Mutating a minibinder against an Hsp20/alpha crystallin family protein

The target was an Hsp20/alpha crystallin family protein from the TACK group.

Target sequence: MFRGVKGVSERRRKSIFEIFEEFLGHVDKVFEELVGVTPFETPLCDISKRELKPLVHISETEDEVVVTIDLPYVRKEDIKLSANENMLKVEAPARQRIKLRRWGPYQREVEFECFRRTITLPTLVDPEGAKARFKDGILQVFLPKKIYGYKIAVE

Starting binder sequence: QSIIFEKLLKLAEGLVKLLERFVEKLEESDDDDGELIEILKEFLKKFKKALKEVREDADNSEDDRVKLYIFLHEFFDAIIQIKQ

Structure prediction before any mutation:
Amino acid sequence: MFRGVKGVSERRRKSIFEIFEEFLGHVDKVFEELVGVTPFETPLCDISKRELKPLVHISETEDEVVVTIDLPYVRKEDIKLSANENMLKVEAPARQRIKLRRWGPYQREVEFECFRRTITLPTLVDPEGAKARFKDGILQVFLPKKIYGYKIAVE
Amino acid sequence: QSIIFEKLLKLAEGLVKLLERFVEKLEESDDDDGELIEILKEFLKKFKKALKEVREDADNSEDDRVKLYIFLHEFFDAIIQIKQ
């Protein structure tokens, strides 16, 4: 019971930091596979501005980029949505405040009043052809991919 | 139930399982940080309770999505604080 085995030291090389880093890597992988973003690289909220980043799912068809944005407690008429060729920006006040509890000894509640997020698109799109629909707190934005080589009219 | 709600729920369940495994590895480690382990067990208990409540309330997808959204943000806030 008291005798050590020389080969056992290999199992005891992992530190708490290595175990924690492996855990973070697994969390990133699960989140990316299911949601399409890596939350540890980008803060999910801005407490000073009382803003939340909405959850986003991006998919592509041959002709379109489809961005699905979760905006619970948002009214359709309050959504501000804009795009350029490579970015989509959404802003929307929530009709109900969303309360989060901060981790730590002072477990204070913080309130968020709106959603705001700028989304980098996976390919270039034509914002003039964009369409959006909103139902049950979910915004879908349909962005046609940019067509290379427009025909030029000759007058 | 929306596709986003099912994804959120699956994500929350996966995160709880990962946290459970992380705590188990810390308890088996020669590096003893009893304070960290106790804090993580409190989070695990809180997150399991919140997840159970969401599962039992199947009728309101918007409110249930907000509960999961709050869960995810509180989870990541806690992890970021521990990372520091």

All structures and binding outcomes described here came from computation, and none from experiment.

The first step tried D31E in a loop of the binder, and predicted affinity stayed about the same. Asp31 had rested against the target's Ile16 and hydrogen bonded to its backbone. The longer glutamate kept the contact but lost the bond, which suggests that the bond contributed little. The starting design remained the running best.

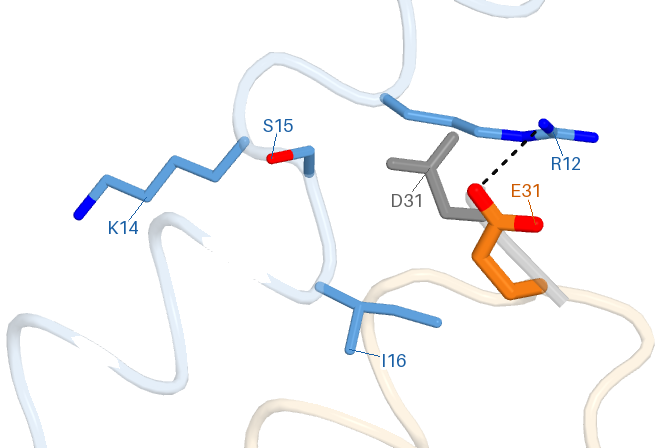
D31E is shown near the target's Ser15 and Ile16, with the old side chain in gray, the new one in orange and target residues in blue. These views use one predicted model apiece and draw its polar contacts as dashes; the text counts only contacts that most of the models share.

The next mutation, L8Y in helix 1, was predicted to boost binding. Leu8 had touched only the target's Leu55. Tyrosine kept that contact, reached the target's Val35 and formed a hydrogen bond to the backbone of Val56. A ring tipped with a hydroxyl can serve both a greasy surface and an exposed backbone, which may explain the gain, although the binder's Ile4 and Leu72 also settled against target Leu55. This design became the running best.

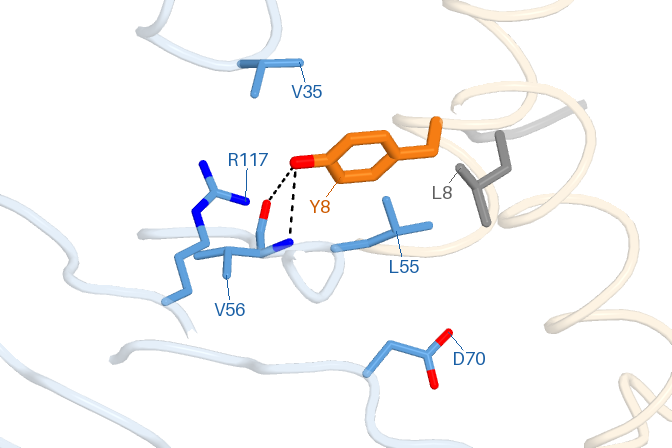
L8Y is shown with the target's Val35, Leu55 and Val56.

For F76V, in helix 3, the predicted effect was positive. Phe76 had lain against the target's Val27, Phe31, Pro39 and Leu44. Valine kept Phe31 and Pro39, gave up the others and met Phe40, while the binder's Leu11 reached target Val35. Bigger is not always better on a hydrophobic surface: the ring may have crowded this patch, with valine allowing a closer fit. F76V was carried forward.

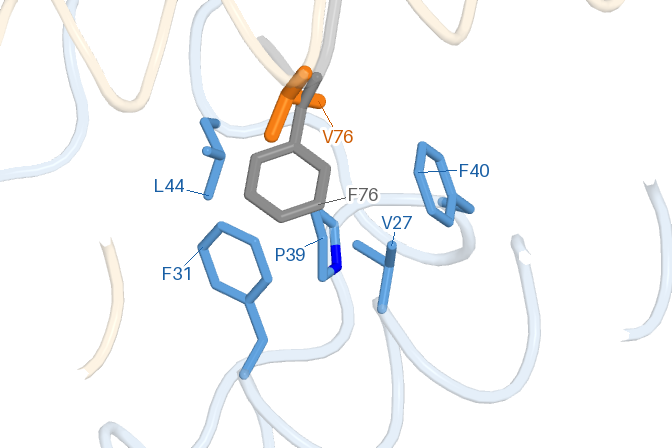
F76V is shown among the target's Val27, Phe31, Pro39, Phe40 and Leu44.

Changing the binder's Asp63 in helix 3 with D63N left predicted binding essentially unchanged. Aspartate and asparagine are similar in shape, and each hydrogen bonded to the target's Tyr73, so the negative charge appeared dispensable. The running best kept Asp63.

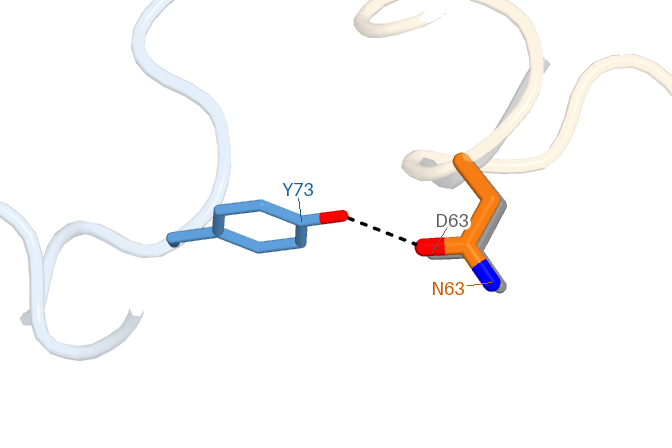
D63N is shown beside the target's Tyr73.

The following step combined Y8L and K25A in helix 1 with D77E in helix 3, and the predicted effect was neutral. Leu8 lost tyrosine's links to the target's Val35 and Val56. Ala25 only grazed target Ile19 and lacked lysine's salt bridge to Glu22. Glu77 gave up aspartate's salt bridge to target Arg102 and its hydrogen bond to the Trp103 backbone. New contacts elsewhere, including the binder's Lys46 and Glu74 with Trp103, may have compensated, but the contacts do not clearly explain why so many losses cost so little. None of these mutations was kept.

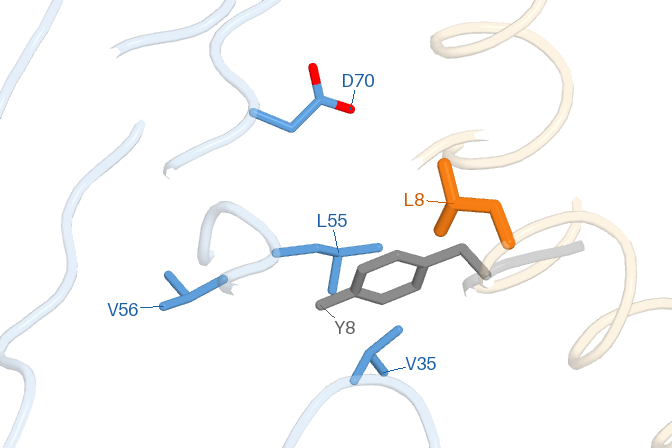
Y8L is shown with the target's Val35, Leu55 and Val56.

With F43I in helix 2 and Y69F in helix 3, predicted affinity was higher. Phe43 had made no lasting contact, whereas isoleucine leaned on the target's Trp103, even as the binder's Ile39 and Ile82 lost touch with that ring. Phe69 stayed against the target's Leu52, Leu55 and Phe115, but lost tyrosine's contact with Pro54 and its hydrogen bond to the Lys53 backbone. A plain aromatic ring may suit such nonpolar surroundings, though neither mutation can be credited alone. Both entered the running best.

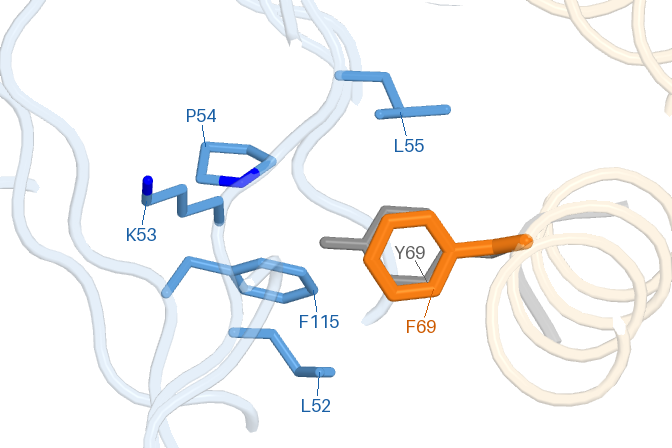
Y69F is shown with the target's Leu52, Lys53, Pro54, Leu55 and Phe115.

Reversing a charge in helix 1 with K25E made no appreciable difference to predicted binding. Lys25 had formed a salt bridge with the target's Glu22. Glutamate sat near that like charge but paired with target Lys14 instead, and both side chains touched Ile19. One ion pair seems to have replaced another, and the running best retained lysine.

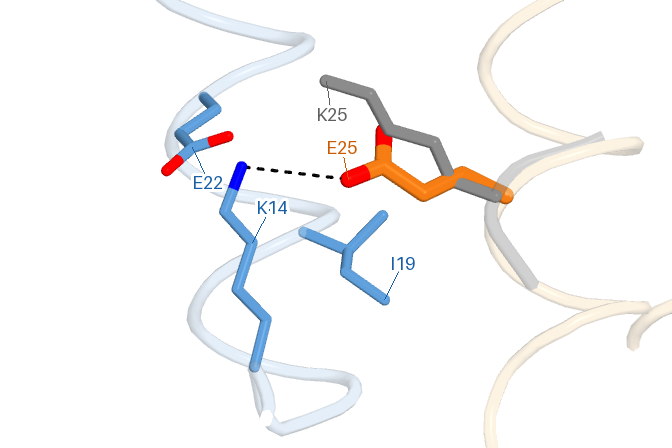
K25E is shown with the target's Lys14, Ile19 and Glu22.

Next came Y8L together with K83Y, near the end of helix 3, and predicted affinity held level. Tyr8, which in the running best now touched and hydrogen bonded to the target's Asp70, gave way to a leucine that met only Leu55. Tyr83 kept lysine's contacts with target Phe20 and Leu24, and added Phe17 and a hydrogen bond to Glu21. A gain at one site may have cancelled a loss at the other, but the pair could not establish that. Neither was adopted.

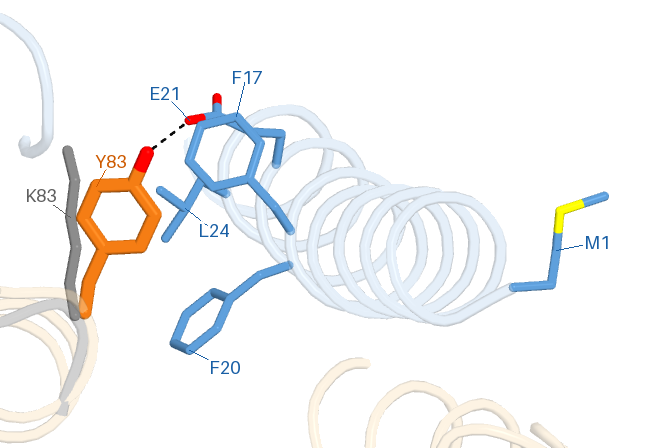
K83Y is shown with the target's Phe17, Phe20, Glu21 and Leu24.

The loop mutation S29T was expected neither to help nor to hurt. Ser29 only brushed the target's Ile19, and threonine brushed Ile19 and Lys14. An extra methyl group at the fringe of the interface probably had little to grip, and the running best stood.

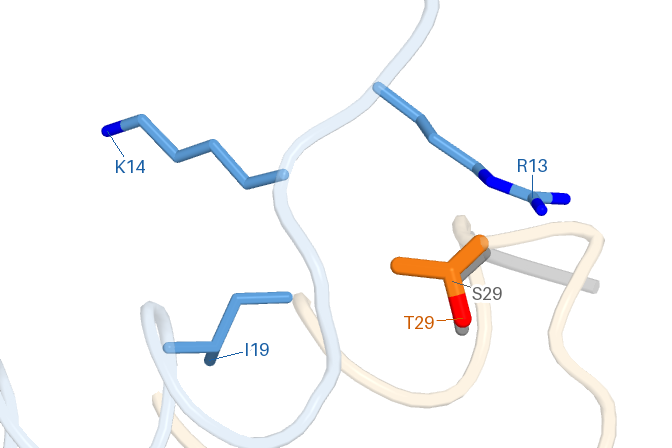
S29T is shown near the target's Lys14 and Ile19.

R65Q and Q81E, both in helix 3, were together predicted to diminish binding. Arg65 had lain along the target's Asp70 and Ile138, with a salt bridge to Asp70 and a hydrogen bond to the Asp136 backbone. The shorter, neutral glutamine lost all of this and touched only target Pro72. Glu81 kept glutamine's contact with target Trp103 and added Gly104. Losing the arginine network is the likelier cause, although the new negative charge at position 81 was not tested separately. Both mutations were discarded.

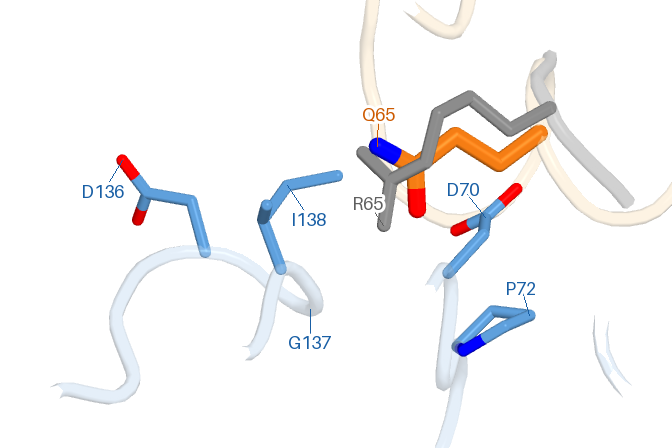
R65Q is shown with the target's Asp70, Pro72, Asp136 and Ile138.

The next step brought G14L in helix 1 together with A78W and I79V in helix 3, and its predicted effect was positive. Leu14 reached the target's Val30, where glycine had offered no side chain. Ala78 had touched only target Trp103, while tryptophan spanned Trp103 and Phe23. Val79 withdrew from isoleucine's contacts with target Phe20, Phe23 and Phe40, and lay only lightly against Leu24 and Val27. The binder plausibly buried more nonpolar surface, with the smaller valine making room for the indole ring, but the shares of the three mutations were unresolved. All three joined the running best.

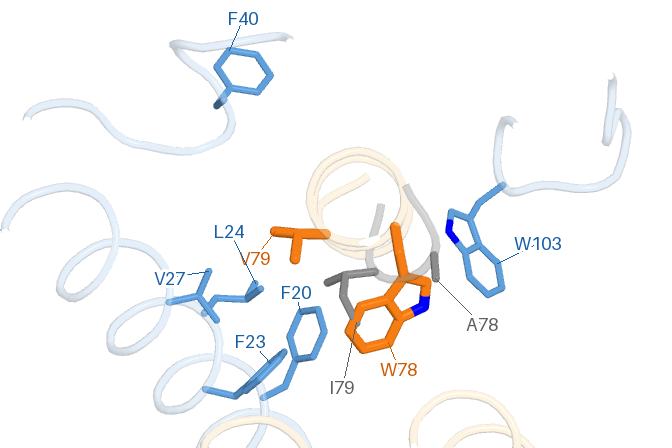
I79V and A78W are shown with the target's Phe20, Phe23, Leu24, Val27, Phe40 and Trp103.

When S29T was tried on this new background, predicted affinity again hardly moved. Threonine skimmed the target's Arg12 and Ser15 as well as the Ile19 that serine had skimmed. Such glancing contacts apparently added little, and Ser29 stayed.

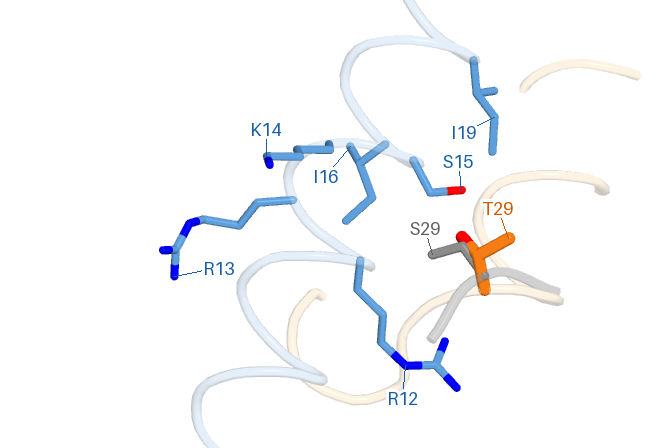
S29T is shown near the target's Arg12, Ser15 and Ile19.

With W78Q in helix 3, predicted affinity was far lower. Glutamine still touched the target's Trp103 but no longer reached Phe23. Elsewhere, the binder's Lys7 lost its hydrogen bond to the target's Val56 backbone, and the binder's Val66 parted from target Ile98. Because this mutation came alone, it showed how strongly the design's predicted binding depended on Trp78. The broad indole probably filled the space between two target aromatics in a way that a slim polar side chain could not. The running best kept its tryptophan.

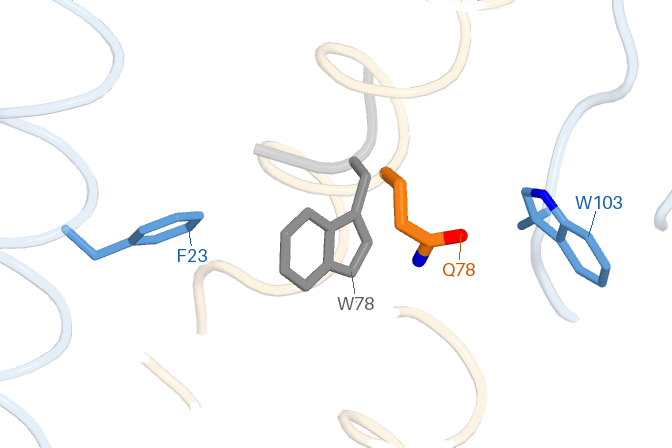
W78Q is shown with the target's Phe23 and Trp103.

For D63E and V66L, both in helix 3, the predicted effect was negligible. Glu63 lost aspartate's hydrogen bond to the target's Tyr73 and stayed only in loose contact. Leu66 kept valine's contacts with target Tyr73 and Ile98 but not with Pro72. This patch seemed to tolerate modestly longer side chains of the same chemistry without rewarding them, so the running best was unchanged.

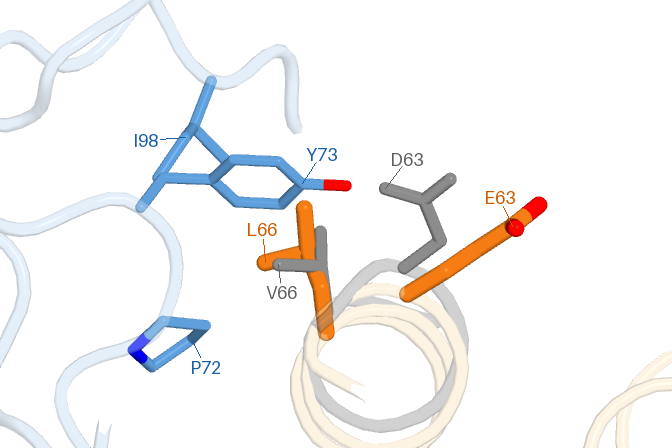
V66L and D63E are shown with the target's Pro72, Tyr73 and Ile98.

A step combining I3P in helix 1, E42K in helix 2 and W78Q was expected to hurt binding badly. Pro3 lost isoleucine's contact with the target's His57, and the neighboring binder residue Ile4 came away from target Val56 and His57. Position 42 stayed clear of the target with either charge, and Gln78 again missed target Phe23. W78Q alone had produced a similarly large predicted drop, so any further cost of the proline could not be distinguished. The set was rejected.

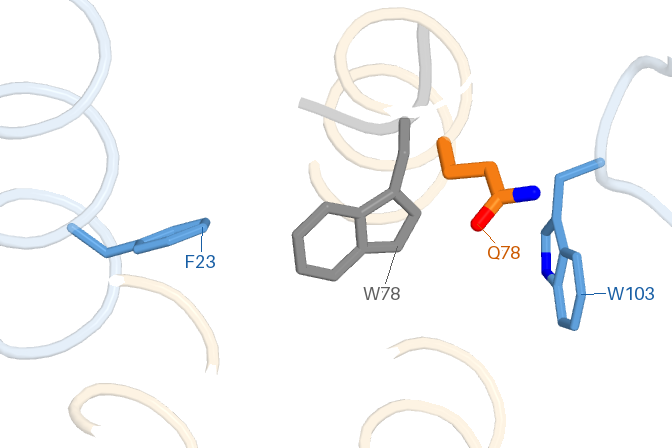
W78Q is shown beside the target's Phe23 and Trp103.

Predicted binding was about the same after I80Q in helix 3. Ile80 had rested on the target's Phe40, whereas glutamine hydrogen bonded to the backbone of target Pro39. Trading a nonpolar contact for a polar one appeared to be an even exchange here, and the running best kept isoleucine.

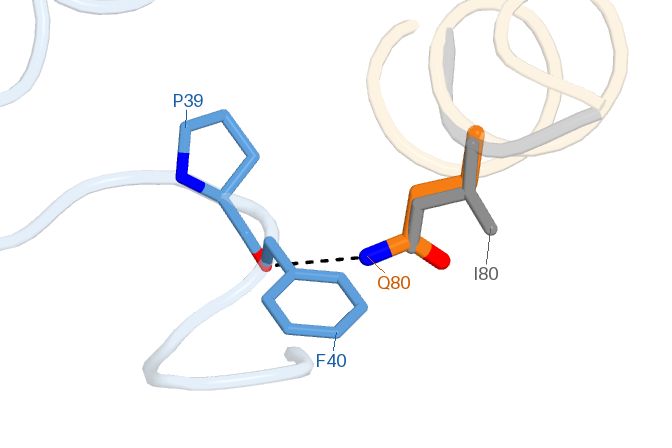
I80Q is shown with the target's Pro39 and Phe40.

On its own, E42K had no notable predicted effect. Neither glutamate nor lysine at this helix 2 position made a persistent contact with the target, which probably explains why reversing the charge mattered so little. It was not carried forward.

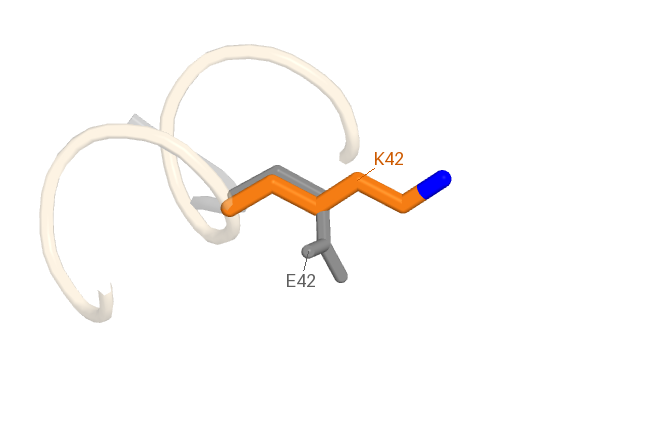
E42K is shown with no target residue close enough to be drawn.

Shortening an acidic side chain in helix 3 with E62D also left predicted affinity level. Aspartate preserved the contacts with the target's Pro72 and Tyr73 and the hydrogen bond to the Tyr73 backbone, but lost glutamate's salt bridge to target Arg95. Either that bridge contributed little, or a new hydrogen bond from the binder's Arg65 to the backbone of target Gly137 made up for it. Glu62 remained in the running best.

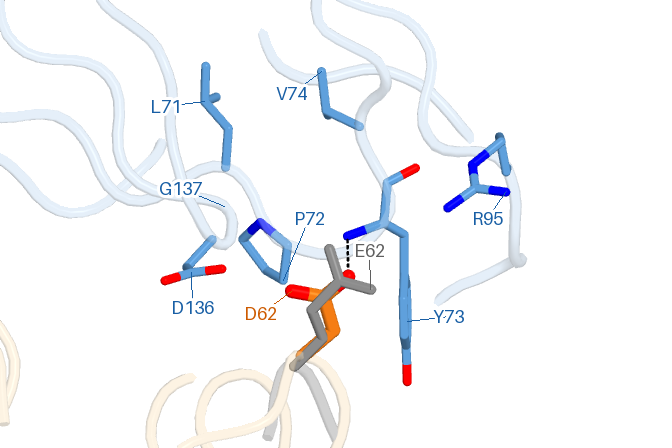
E62D is shown with the target's Pro72, Tyr73, Arg95 and Gly137.

Combining D31E, E42K and W78Q was predicted to diminish binding. Glu31 lost aspartate's contact with the target's Ile16, and Lys42 remained away from the interface. Gln78 once more failed to reach target Phe23, while the binder's Ile43 slipped off Trp103. D31E and E42K had each been neutral alone, which points to the missing tryptophan, although the contacts do not explain why the drop was milder than with W78Q by itself. These mutations were not kept.

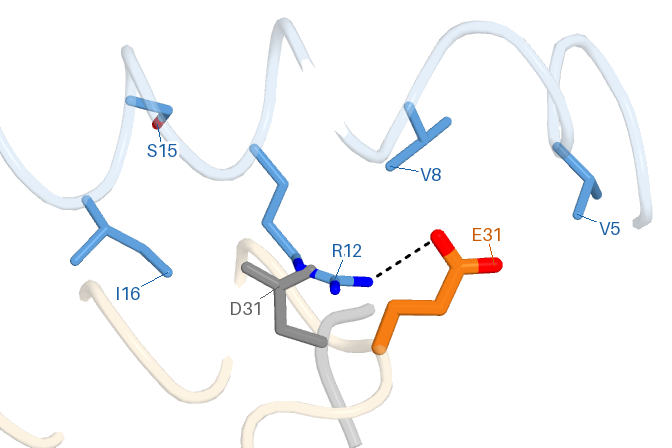
D31E is shown near the target's Arg12, Ser15 and Ile16.

The best design overall therefore carried L8Y, G14L, F43I, Y69F, F76V, A78W and I79V. Its predicted affinity was far higher than that of the starting design, and its interface was modelled with confidence.

Final binder sequence: QSIIFEKYLKLAELLVKLLERFVEKLEESDDDDGELIEILKEILKKFKKALKEVREDADNSEDDRVKLFIFLHEFVDWVIQIKQ

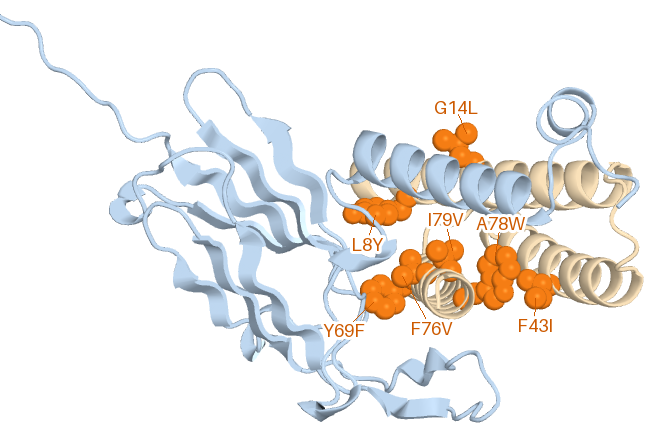
The final complex is shown with the target in pale blue, the binder in pale orange and the side chains that differ from the start as orange spheres.

Against this target, the predictions favored a broad, well-fitted hydrophobic interface built mainly from binder helices 1 and 3. The clearest preference was for a large aromatic side chain at binder position 78, spanning the target's Phe23 and Trp103. At position 76, near target Phe31 and Pro39, they favored a small nonpolar residue over phenylalanine. At position 8 they favored tyrosine, reaching target Val35, Leu55 and the Val56 backbone, though leucine was tolerated alongside other mutations. Leu14, Ile43, Phe69 and Val79 were favored only as members of groups. In the final model, the binder's Leu11, Leu15, Leu18 and Phe22 covered the nonpolar face of the target helix from Ile19 to Leu34, and Ile4 lay against the target's strands, but none of these binder positions was varied.

Among polar positions, the predictions favored keeping binder Arg65, a long positive side chain facing the target's Asp70, with the caveat that it was only replaced together with Gln81. They were largely indifferent to the substitutions tried at binder positions 25, 29, 31, 42, 62, 63 and 80. What they argued against was a polar side chain such as glutamine at position 78, excess bulk at position 76 and, less certainly, loss of the charged anchor at position 65.